Fitting antibody loops to a helical face of Rrp5

A helical surface rich in glycine and alanine gives an antibody few side chains to grip, while the polar and charged residues around it need partners if they are buried. That was the problem posed by this site on the rRNA biogenesis protein Rrp5 from Bacillota. All structures and binding outcomes here were computed, not measured.

Target: MKATLQVARDLRKLADSIEALAKEQQVDGAEVVTKNKKPSFKEVRGALAALSQSGKQKEVKELITGFGAKKLSDIPEDKYAEILEKAGEI

Starting antibody Fv: VH: EVQLLESGGGVVQPGGSLRLSCAASGFYFKFYDMNWVRQAPGRGLEWVSAINHDGRKTYYADSVKGRFTISRDNSKNTLYLQMNSLRAEDTAVYYCAKLGVGEDLSERLVYIDYWGQGTLVTVSS VL: DIVMTQSPLSLPVTPGEPASISCRSSQSLVNSKGNNYLDWYLQKPGQSPQLLIYLASNRFSGVPDRFSGSGSGTDFTLKISRVEAEDVGVYYCMQTRQYPYTFGQGTRLEIK

Folding the sequences together gives this model.
């Protein structure tokens, strides 16, 4: 009887924690990894801008030219997830 | 739209302390360097401090070095300025300022693009 | 430190007429690729500064095309082709070539 009630309480606590984590993921979208959304231009540009401010300008240039473009705006949106992944390796 | 909202200004005695905050929205705060700029009453603009996007590098004007500490909390989209050992010459409006990045990301092209409304700090006996 | 010097410090202008503001830096603001780290700001009465021109000659989003910037190295100019009443305020040049970032003293533009 007591053990059954404790398991029920533990399951509710776990469910609450999962729900809180899901809400945190939604609110803090900067670290949401790949579940269902394409990165926006602003997010990708921001990530590359951080690299440029940090002295990685050459690596940013090589990344963009590696997609056959001179600037980020020339790269189609369906490549943005790949760009973010490669930017993270710089 | 980019918004920068400063708070924490007030009246303080010489030798006192204040902590300024700047709430940021409308952009990915964690990717951009941030600045504090001040303006004494009837005077021009003076750059005070900067912090890089991840908070690991900080820079200070000589006039505040050792007394002021810039910091940021990227999880709260907030920039801070801890001001200690305040002096009469620190009396000013303090502006939070975003460092923008130019279109050519293969260069370090930076400039302040957006400013907050400012918060007044008065250091008076 | 890079010293930024503006002239004139006071600029009374008749509406509809051109205005020109000079900014000179004590050190070159151009990098090896030809980019100039010089920006222009307007502070209207009772407001915070706003960006007009970045990197010497680029108009910021929403800035009217009557504003233009030119110059390179140590000598820079902001021009307003036809001054309007809403252009009243203090104009600052600023450099971001190196820390500490520094401003000119300001130019007060007034309608006479």
């Amino acid at each position: 009887m007591k053990a059954t009630l404790q398991v029920a309480r533990d399951l509710r606590k776990l469910a609450d924690s999962i729900e809180a984590l899901a809400k945190e993921q939604q609110v803090d979208g900067a670290e949401v990894v790949t579940k269902n959304k394409k990165p926006s231009f602003k997010e990708v540009r921001g990530a590359l801008a951080a690299l440029s401010q940090s002295g990685k300008q050459k690596e940013v240039k090589e990344l963009i030219t590696g997609f056959g473009a001179k600037k980020l705006s020339d790269i189609p949106e369906d490549k943005y997830a790949e760009i973010l992944e490669k930017a993270g390796e710089i | 739209e980019v918004q920068l909202l400063e708070s924490g200004g007030g009246v303080v005695q010489p030798g006192g302390s204040l902590r300024l905050s700047c709430a940021a929205s409308g952009f990915y705060f964690k990717f951009y360097d941030m600045n504090w700029v001040r303006q004494a009453p009837g005077r021009g603009l003076e750059w005070v401090s900067a912090i890089n996007h991840d908070g690991r590098k900080t820079y200070y004007a000589d006039s505040v070095k050792g007394r002021f500490t810039i910091s940021r909390d990227n999880s709260k989209n907030t920039l801070y300025l801890q001001m200690n050992s305040l002096r009469a010459e620190d009396t000013a409006v303090y502006y939070c300022a975003k460092l923008g990045v130019g279109e050519d990301l293969s260069e370090r092209l930076v400039y302040i693009d957006y400013w907050g409304q400012g918060t007044l700090v008065t250091v008076s006996s | 430190d890079i010293v930024m010097t503006q002239s004139p410090l006071s600029l009374p202008v008749t509406p509809g007429e051109p205005a020109s503001i000079s900014c000179r830096s004590s050190q070159s603001l151009v990098n090896s690729k030809g980019n100039n780290y010089l920006d222009w700001y307007l502070q209207k009465p009772g407001q915070s500064p706003q960006l007009l021109i970045y990197l010497a000659s680029n108009r910021f989003s929403g800035v009217p095309d009557r504003f233009s910037g030119s110059g390179s190295g140590t000598d820079f100019t902001l021009k307003i082709s036809r001054v309007e009443a809403e252009d009243v305020g203090v104009y600052y040049c600023m450099q971001t070539r190196q820390y500490p970032y520094t401003f000119g003293q300001g130019t007060r533009l007034e309608i006479k």

Numbering ran sequentially along each chain. Every replacement was in the heavy chain, whose CDR loops formed the modelled interface without the light chain. Each design was built on and compared with the best so far, called the reference, initially the starting antibody.

The first design, F31W/Y32M in CDR-H1, was predicted to bind far worse than the reference. Heavy Trp31 kept phenylalanine's packing against target Gly46, Ala47 and Ala50, but heavy Met32 lost tyrosine's contact with Gly46. Heavy His53 also lost its hydrogen bond to target Ser54, and new packing around target Gln53 apparently did not compensate.

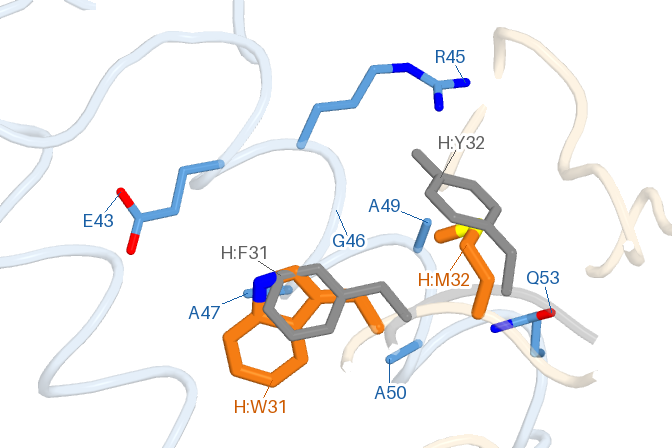
Heavy F31W/Y32M near target Gly46, Ala47 and Ala50, with old side chains gray, new ones orange and target residues blue. In every panel, a dashed line is a polar contact in that particular model; some don't hold up in repeat predictions, and the text doesn't count them.

The H53M/R108Q mutant was expected to bind much less tightly than the reference. Heavy His53 in CDR-H2 had hydrogen-bonded to target Ser54, and heavy Arg108 in CDR-H3 to the backbone of target Gln53. No reliable complex emerged, perhaps because methionine lacks a hydrogen-bond donor and glutamine lacks arginine's reach.

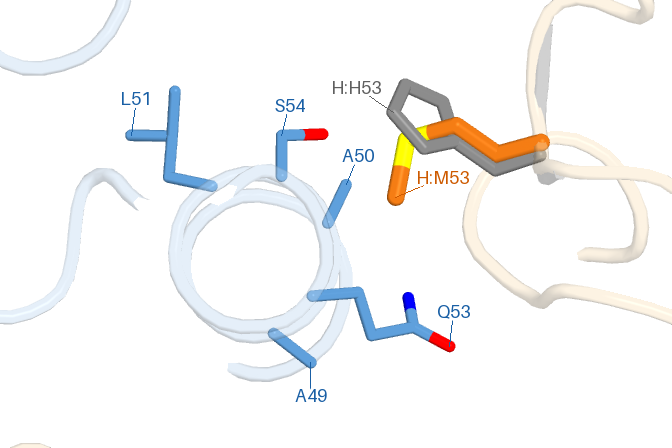
Heavy H53M, overlaid on the reference pose near target Ala50 and Ser54.

Between the reference and L105N/R108Y, the better predicted binder was the reference, by far. Heavy Leu105 in CDR-H3 had nestled against target Arg45, Leu48 and Ala49. The variant's placement was uncertain, but polar asparagine plausibly suited that patch poorly, and tyrosine may not have reproduced arginine's hydrogen bond.

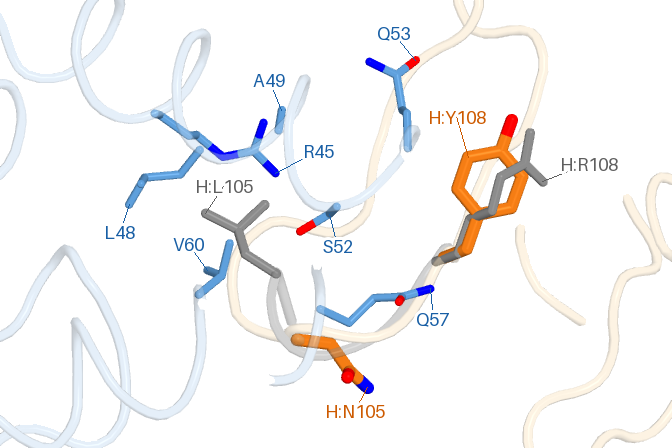
Heavy L105N/R108Y on the reference pose, beside target Leu48, Ala49 and Gln53.

When F31Y/G102T was applied, predicted binding weakened. Heavy Tyr31 retained phenylalanine's contacts, and heavy Thr102 in CDR-H3 kept glycine's backbone hydrogen bond to target Arg45. The local contacts thus explained little, although the bond from heavy His53 to target Ser54 disappeared again.

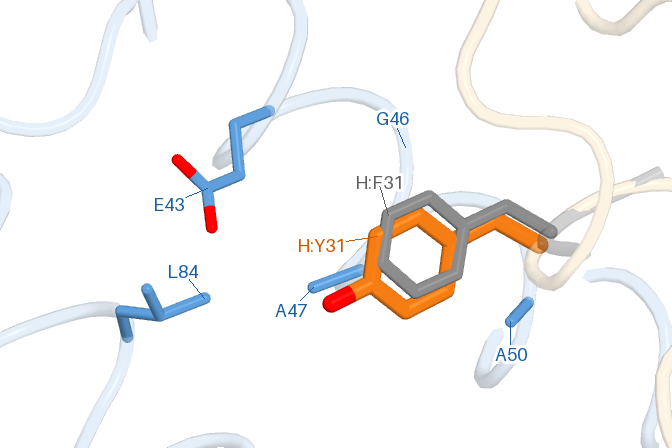
Heavy F31Y beside target Gly46, Ala47 and Ala50.

For V101I/S106E in CDR-H3, the computed consequence was a large loss of binding. Heavy Val101 had fitted against target Ala49 and Gln53, and heavy Ser106 against target Lys61. Glutamate might have paired with that lysine, but no dependable structure supported this, and the extra bulk at either position may have interfered.

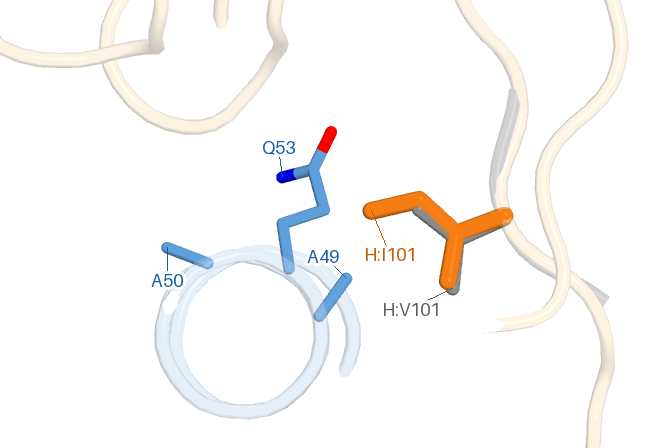
Heavy V101I on the reference pose, near target Ala49, Ala50 and Gln53.

Next came Y32R/S106D, which severely hurt predicted binding and left the complex unresolved. The replacements put charges where heavy Tyr32 had rested on target Gly46 and heavy Ser106 on target Lys61. Arginine was possibly a poor substitute for a ring lying against a flat stretch of helix.

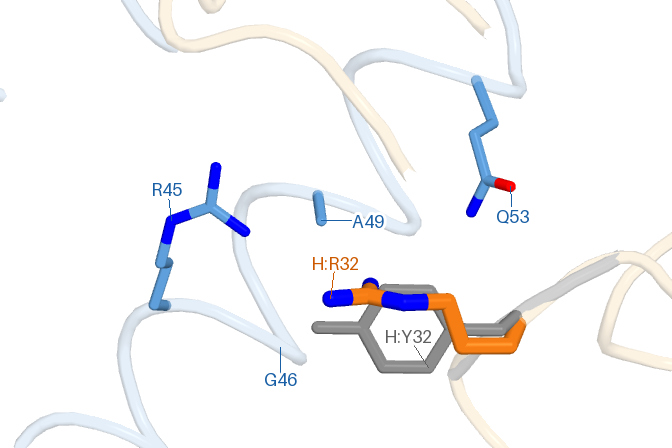
Heavy Y32R on the reference pose, near target Arg45 and Gly46.

Against the reference, V101Y/R108Y was predicted to be far worse, with no trustworthy binding arrangement. Heavy Val101 and Arg108 had both pressed against target Gln53, and rigid rings may have fitted poorly in place of a compact side chain and a flexible one.

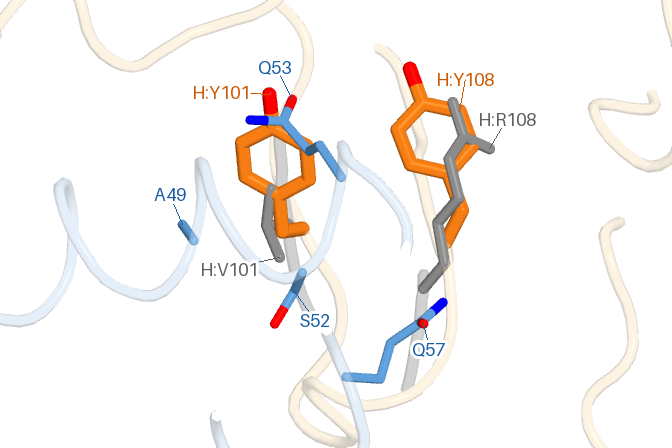
Heavy V101Y/R108Y on the reference pose, around target Gln53 and Gln57.

The G102A/S106G mutant was expected to hold the target much more weakly and could not be placed reliably. Alanine may have restricted the backbone shape that let heavy Gly102 bond to target Arg45, while glycine at heavy position 106 removed the side chain beside target Lys61.

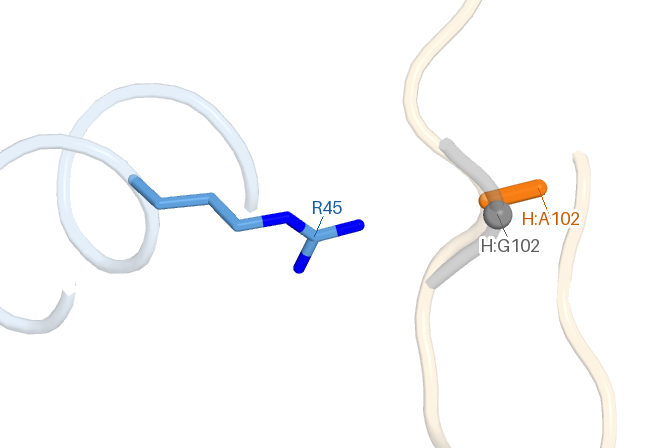
Heavy G102A on the reference pose, beside target Arg45.

Of the reference and D33E/E107Q, the predictions strongly favored the reference. Heavy Asp33 in CDR-H1 had made a backbone hydrogen bond to target Gln53, while heavy Glu107 in CDR-H3 had only grazed the target. Neither new residue held a contact, and the antibody shifted, moving heavy Phe31 from target Gly46 and Ala50 to Leu51 and Leu84.

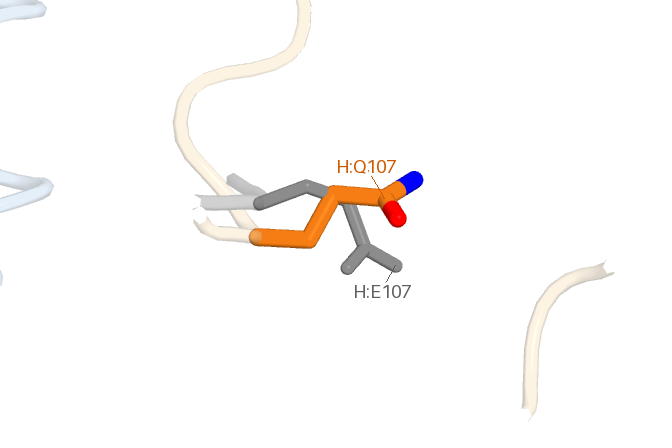
Heavy E107Q, with the reference overlaid on the new pose and no target residue close enough to draw.

With Y28G/G102L applied, modelled binding weakened sharply, and no clear complex formed. Glycine removed the CDR-H1 ring that had lain against target Lys42 and Glu43, while leucine added bulk where the heavy-chain backbone met target Arg45. Either could have been responsible.

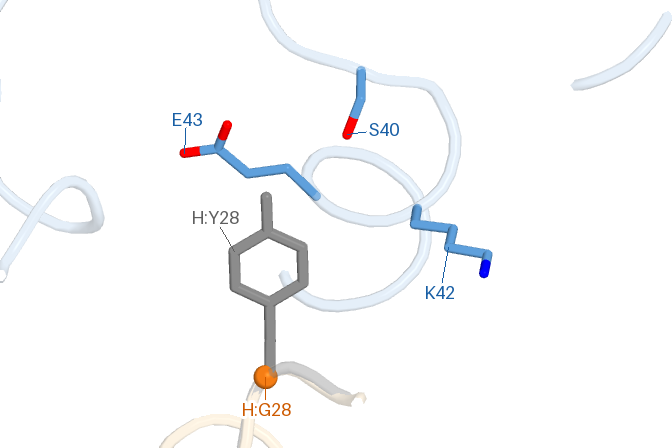
Heavy Y28G on the reference pose, near target Lys42 and Glu43.

In the case of Y32F/R108I, predicted binding fell steeply and the geometry became uncertain. Phenylalanine preserved the ring that had met target Gly46, dropping only the hydroxyl. Isoleucine could not supply arginine's hydrogen bond to target Gln53, a plausible but unisolated cause.

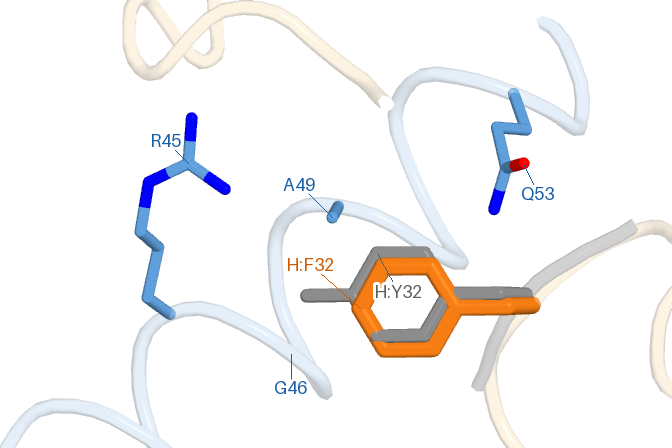
Heavy Y32F on the reference pose, near target Gly46 and Ala49.

Then came K30R/S106T, which helped predicted binding. Heavy Lys30 in CDR-H1 had made no lasting contact, whereas Arg30 formed a salt bridge with target Glu43. Heavy Thr106 touched target Lys61 as serine had. Arginine's longer reach and broad charged tip offered a likely explanation, though the replacements were not tested separately. Both were carried into the new reference.

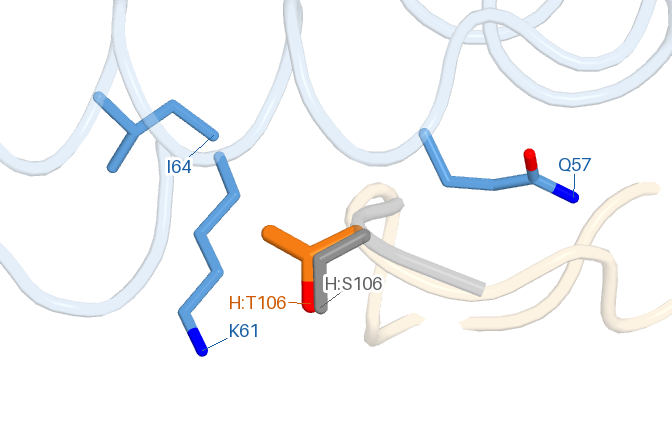
Heavy S106T beside target Gln57, Lys61 and Ile64.

Compared with this reference, L99A/T106S was computed to bind far worse. Heavy Leu99 in CDR-H3 had only brushed target Gln53, and alanine made no steady contact. The antibody shifted, losing the new salt bridge and the packing against target Lys61. Since serine had been accommodated earlier, leucine may have been supporting the loop's shape.

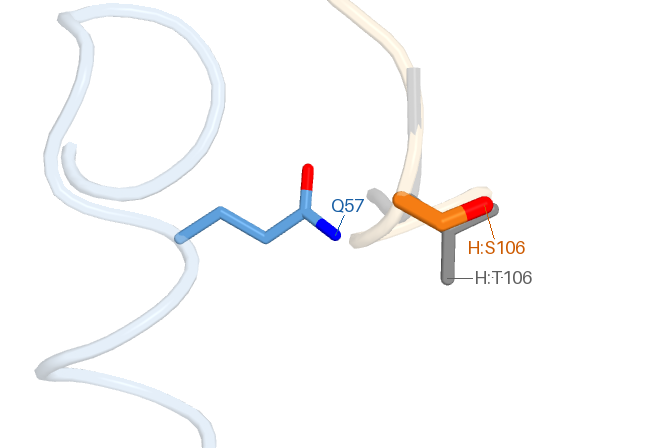
Heavy T106S near target Gln57, with the reference overlaid on the new pose.

The V101N/L105I mutant was predicted to bind much less tightly, without a convincing docked structure. Heavy Val101 and Leu105 had together covered target Ala49. Making one polar and moving the other's branch point probably disturbed that close hydrophobic fit.

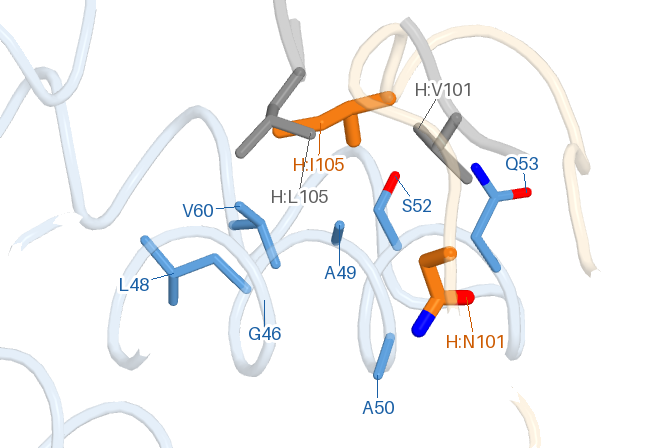
Heavy V101N/L105I near target Leu48, Ala49 and Gln53.

Between Y32L/T106L and the reference, the reference was by far the better predicted binder. Heavy Tyr32 had covered target Gly46 and Ala49, and heavy Thr106 had met target Lys61. The variant's position was unclear, but leucine may have lacked the flatness for the first spot and been too bulky for the second.

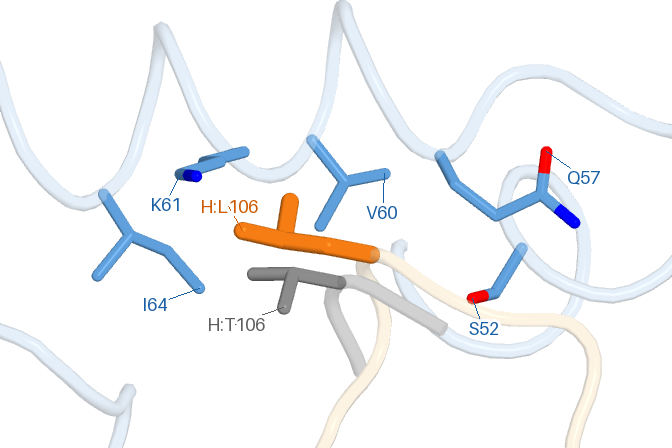
Heavy T106L on the reference pose, near target Gln57, Val60 and Lys61.

When Y28G/T106S was applied, predicted binding strengthened, and this design became the reference. Heavy Gly28 gave up tyrosine's contacts with target Lys42 and Glu43, heavy Ser106 stayed against target Lys61, and heavy Val110 gained packing against target Gln53. Removing the ring may have let the loops settle differently, though the contacts did not fully explain the gain. Both replacements had appeared in much poorer designs, which cast suspicion on their earlier partners, G102L and L99A.

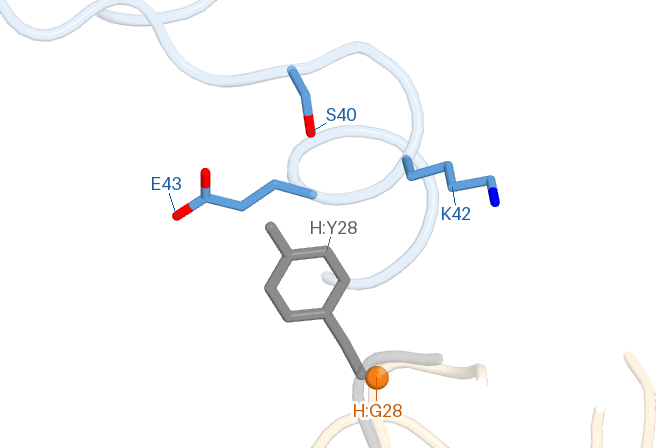
Heavy Y28G beside target Ser40, Lys42 and Glu43.

For E103D/S106F in CDR-H3, the predicted consequence was far weaker binding. Heavy Asp103 formed a salt bridge with target Arg45, which glutamate had scarcely reached, and heavy Phe106 added contacts with target Gln57. However, the antibody shifted, pulling heavy Phe31 off target Gly46 and Gln53, and heavy Tyr32 off target Ala49. The local gains apparently cost the fit of CDR-H1.

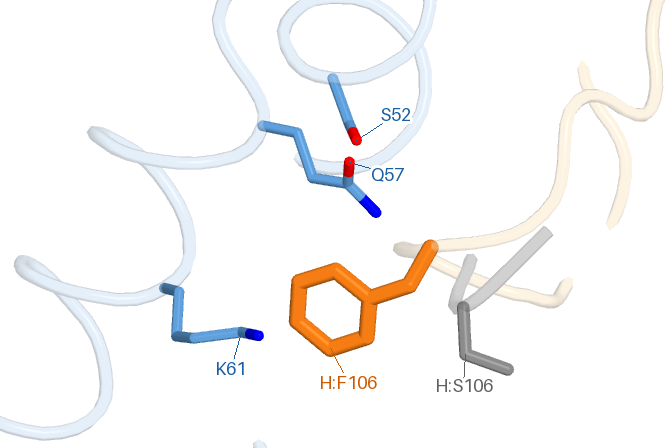
Heavy S106F near target Gln57 and Lys61, with the reference overlaid on the new pose.

The best design overall carried heavy Y28G/K30R, with position 106 back at serine. Its interface was modelled confidently, and it was predicted to bind better than the starting antibody.

Final antibody Fv: VH: EVQLLESGGGVVQPGGSLRLSCAASGFGFRFYDMNWVRQAPGRGLEWVSAINHDGRKTYYADSVKGRFTISRDNSKNTLYLQMNSLRAEDTAVYYCAKLGVGEDLSERLVYIDYWGQGTLVTVSS VL: DIVMTQSPLSLPVTPGEPASISCRSSQSLVNSKGNNYLDWYLQKPGQSPQLLIYLASNRFSGVPDRFSGSGSGTDFTLKISRVEAEDVGVYYCMQTRQYPYTFGQGTRLEIK

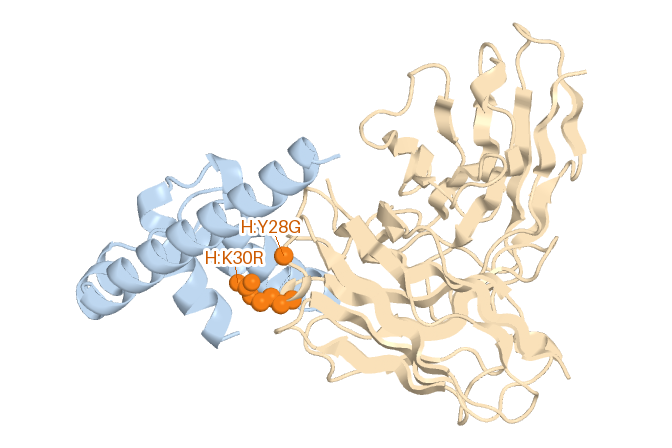
The final complex, with the target pale blue, the antibody pale orange and the changes at heavy Y28G/K30R as orange spheres.

For this target, the predictions favored close nonpolar packing on the helix, edged by polar anchors. In heavy CDR-H1, that meant arginine at 30 for target Glu43 and the aromatic Phe31 and Tyr32 over target Gly46, Ala47 and Ala49, with no ring needed at 28. Heavy His53 covered target Ala50. In CDR-H3, the preferred set was hydrophobic Val101 and Leu105 around target Ala49, Gly102 for a backbone bond to target Arg45, and a small serine or threonine at 106 beside target Lys61. Heavy Arg108 and the backbone at heavy Phe31 and Asp33 held target Gln53.

The predictions disfavored designs that enlarged heavy 101 or 102, put bulk or negative charge at 106, or replaced Tyr32, Leu99, Leu105 or Arg108, although paired replacements left individual blame uncertain. They also argued against gaining new contacts at the price of moving CDR-H1 off its patch of helix.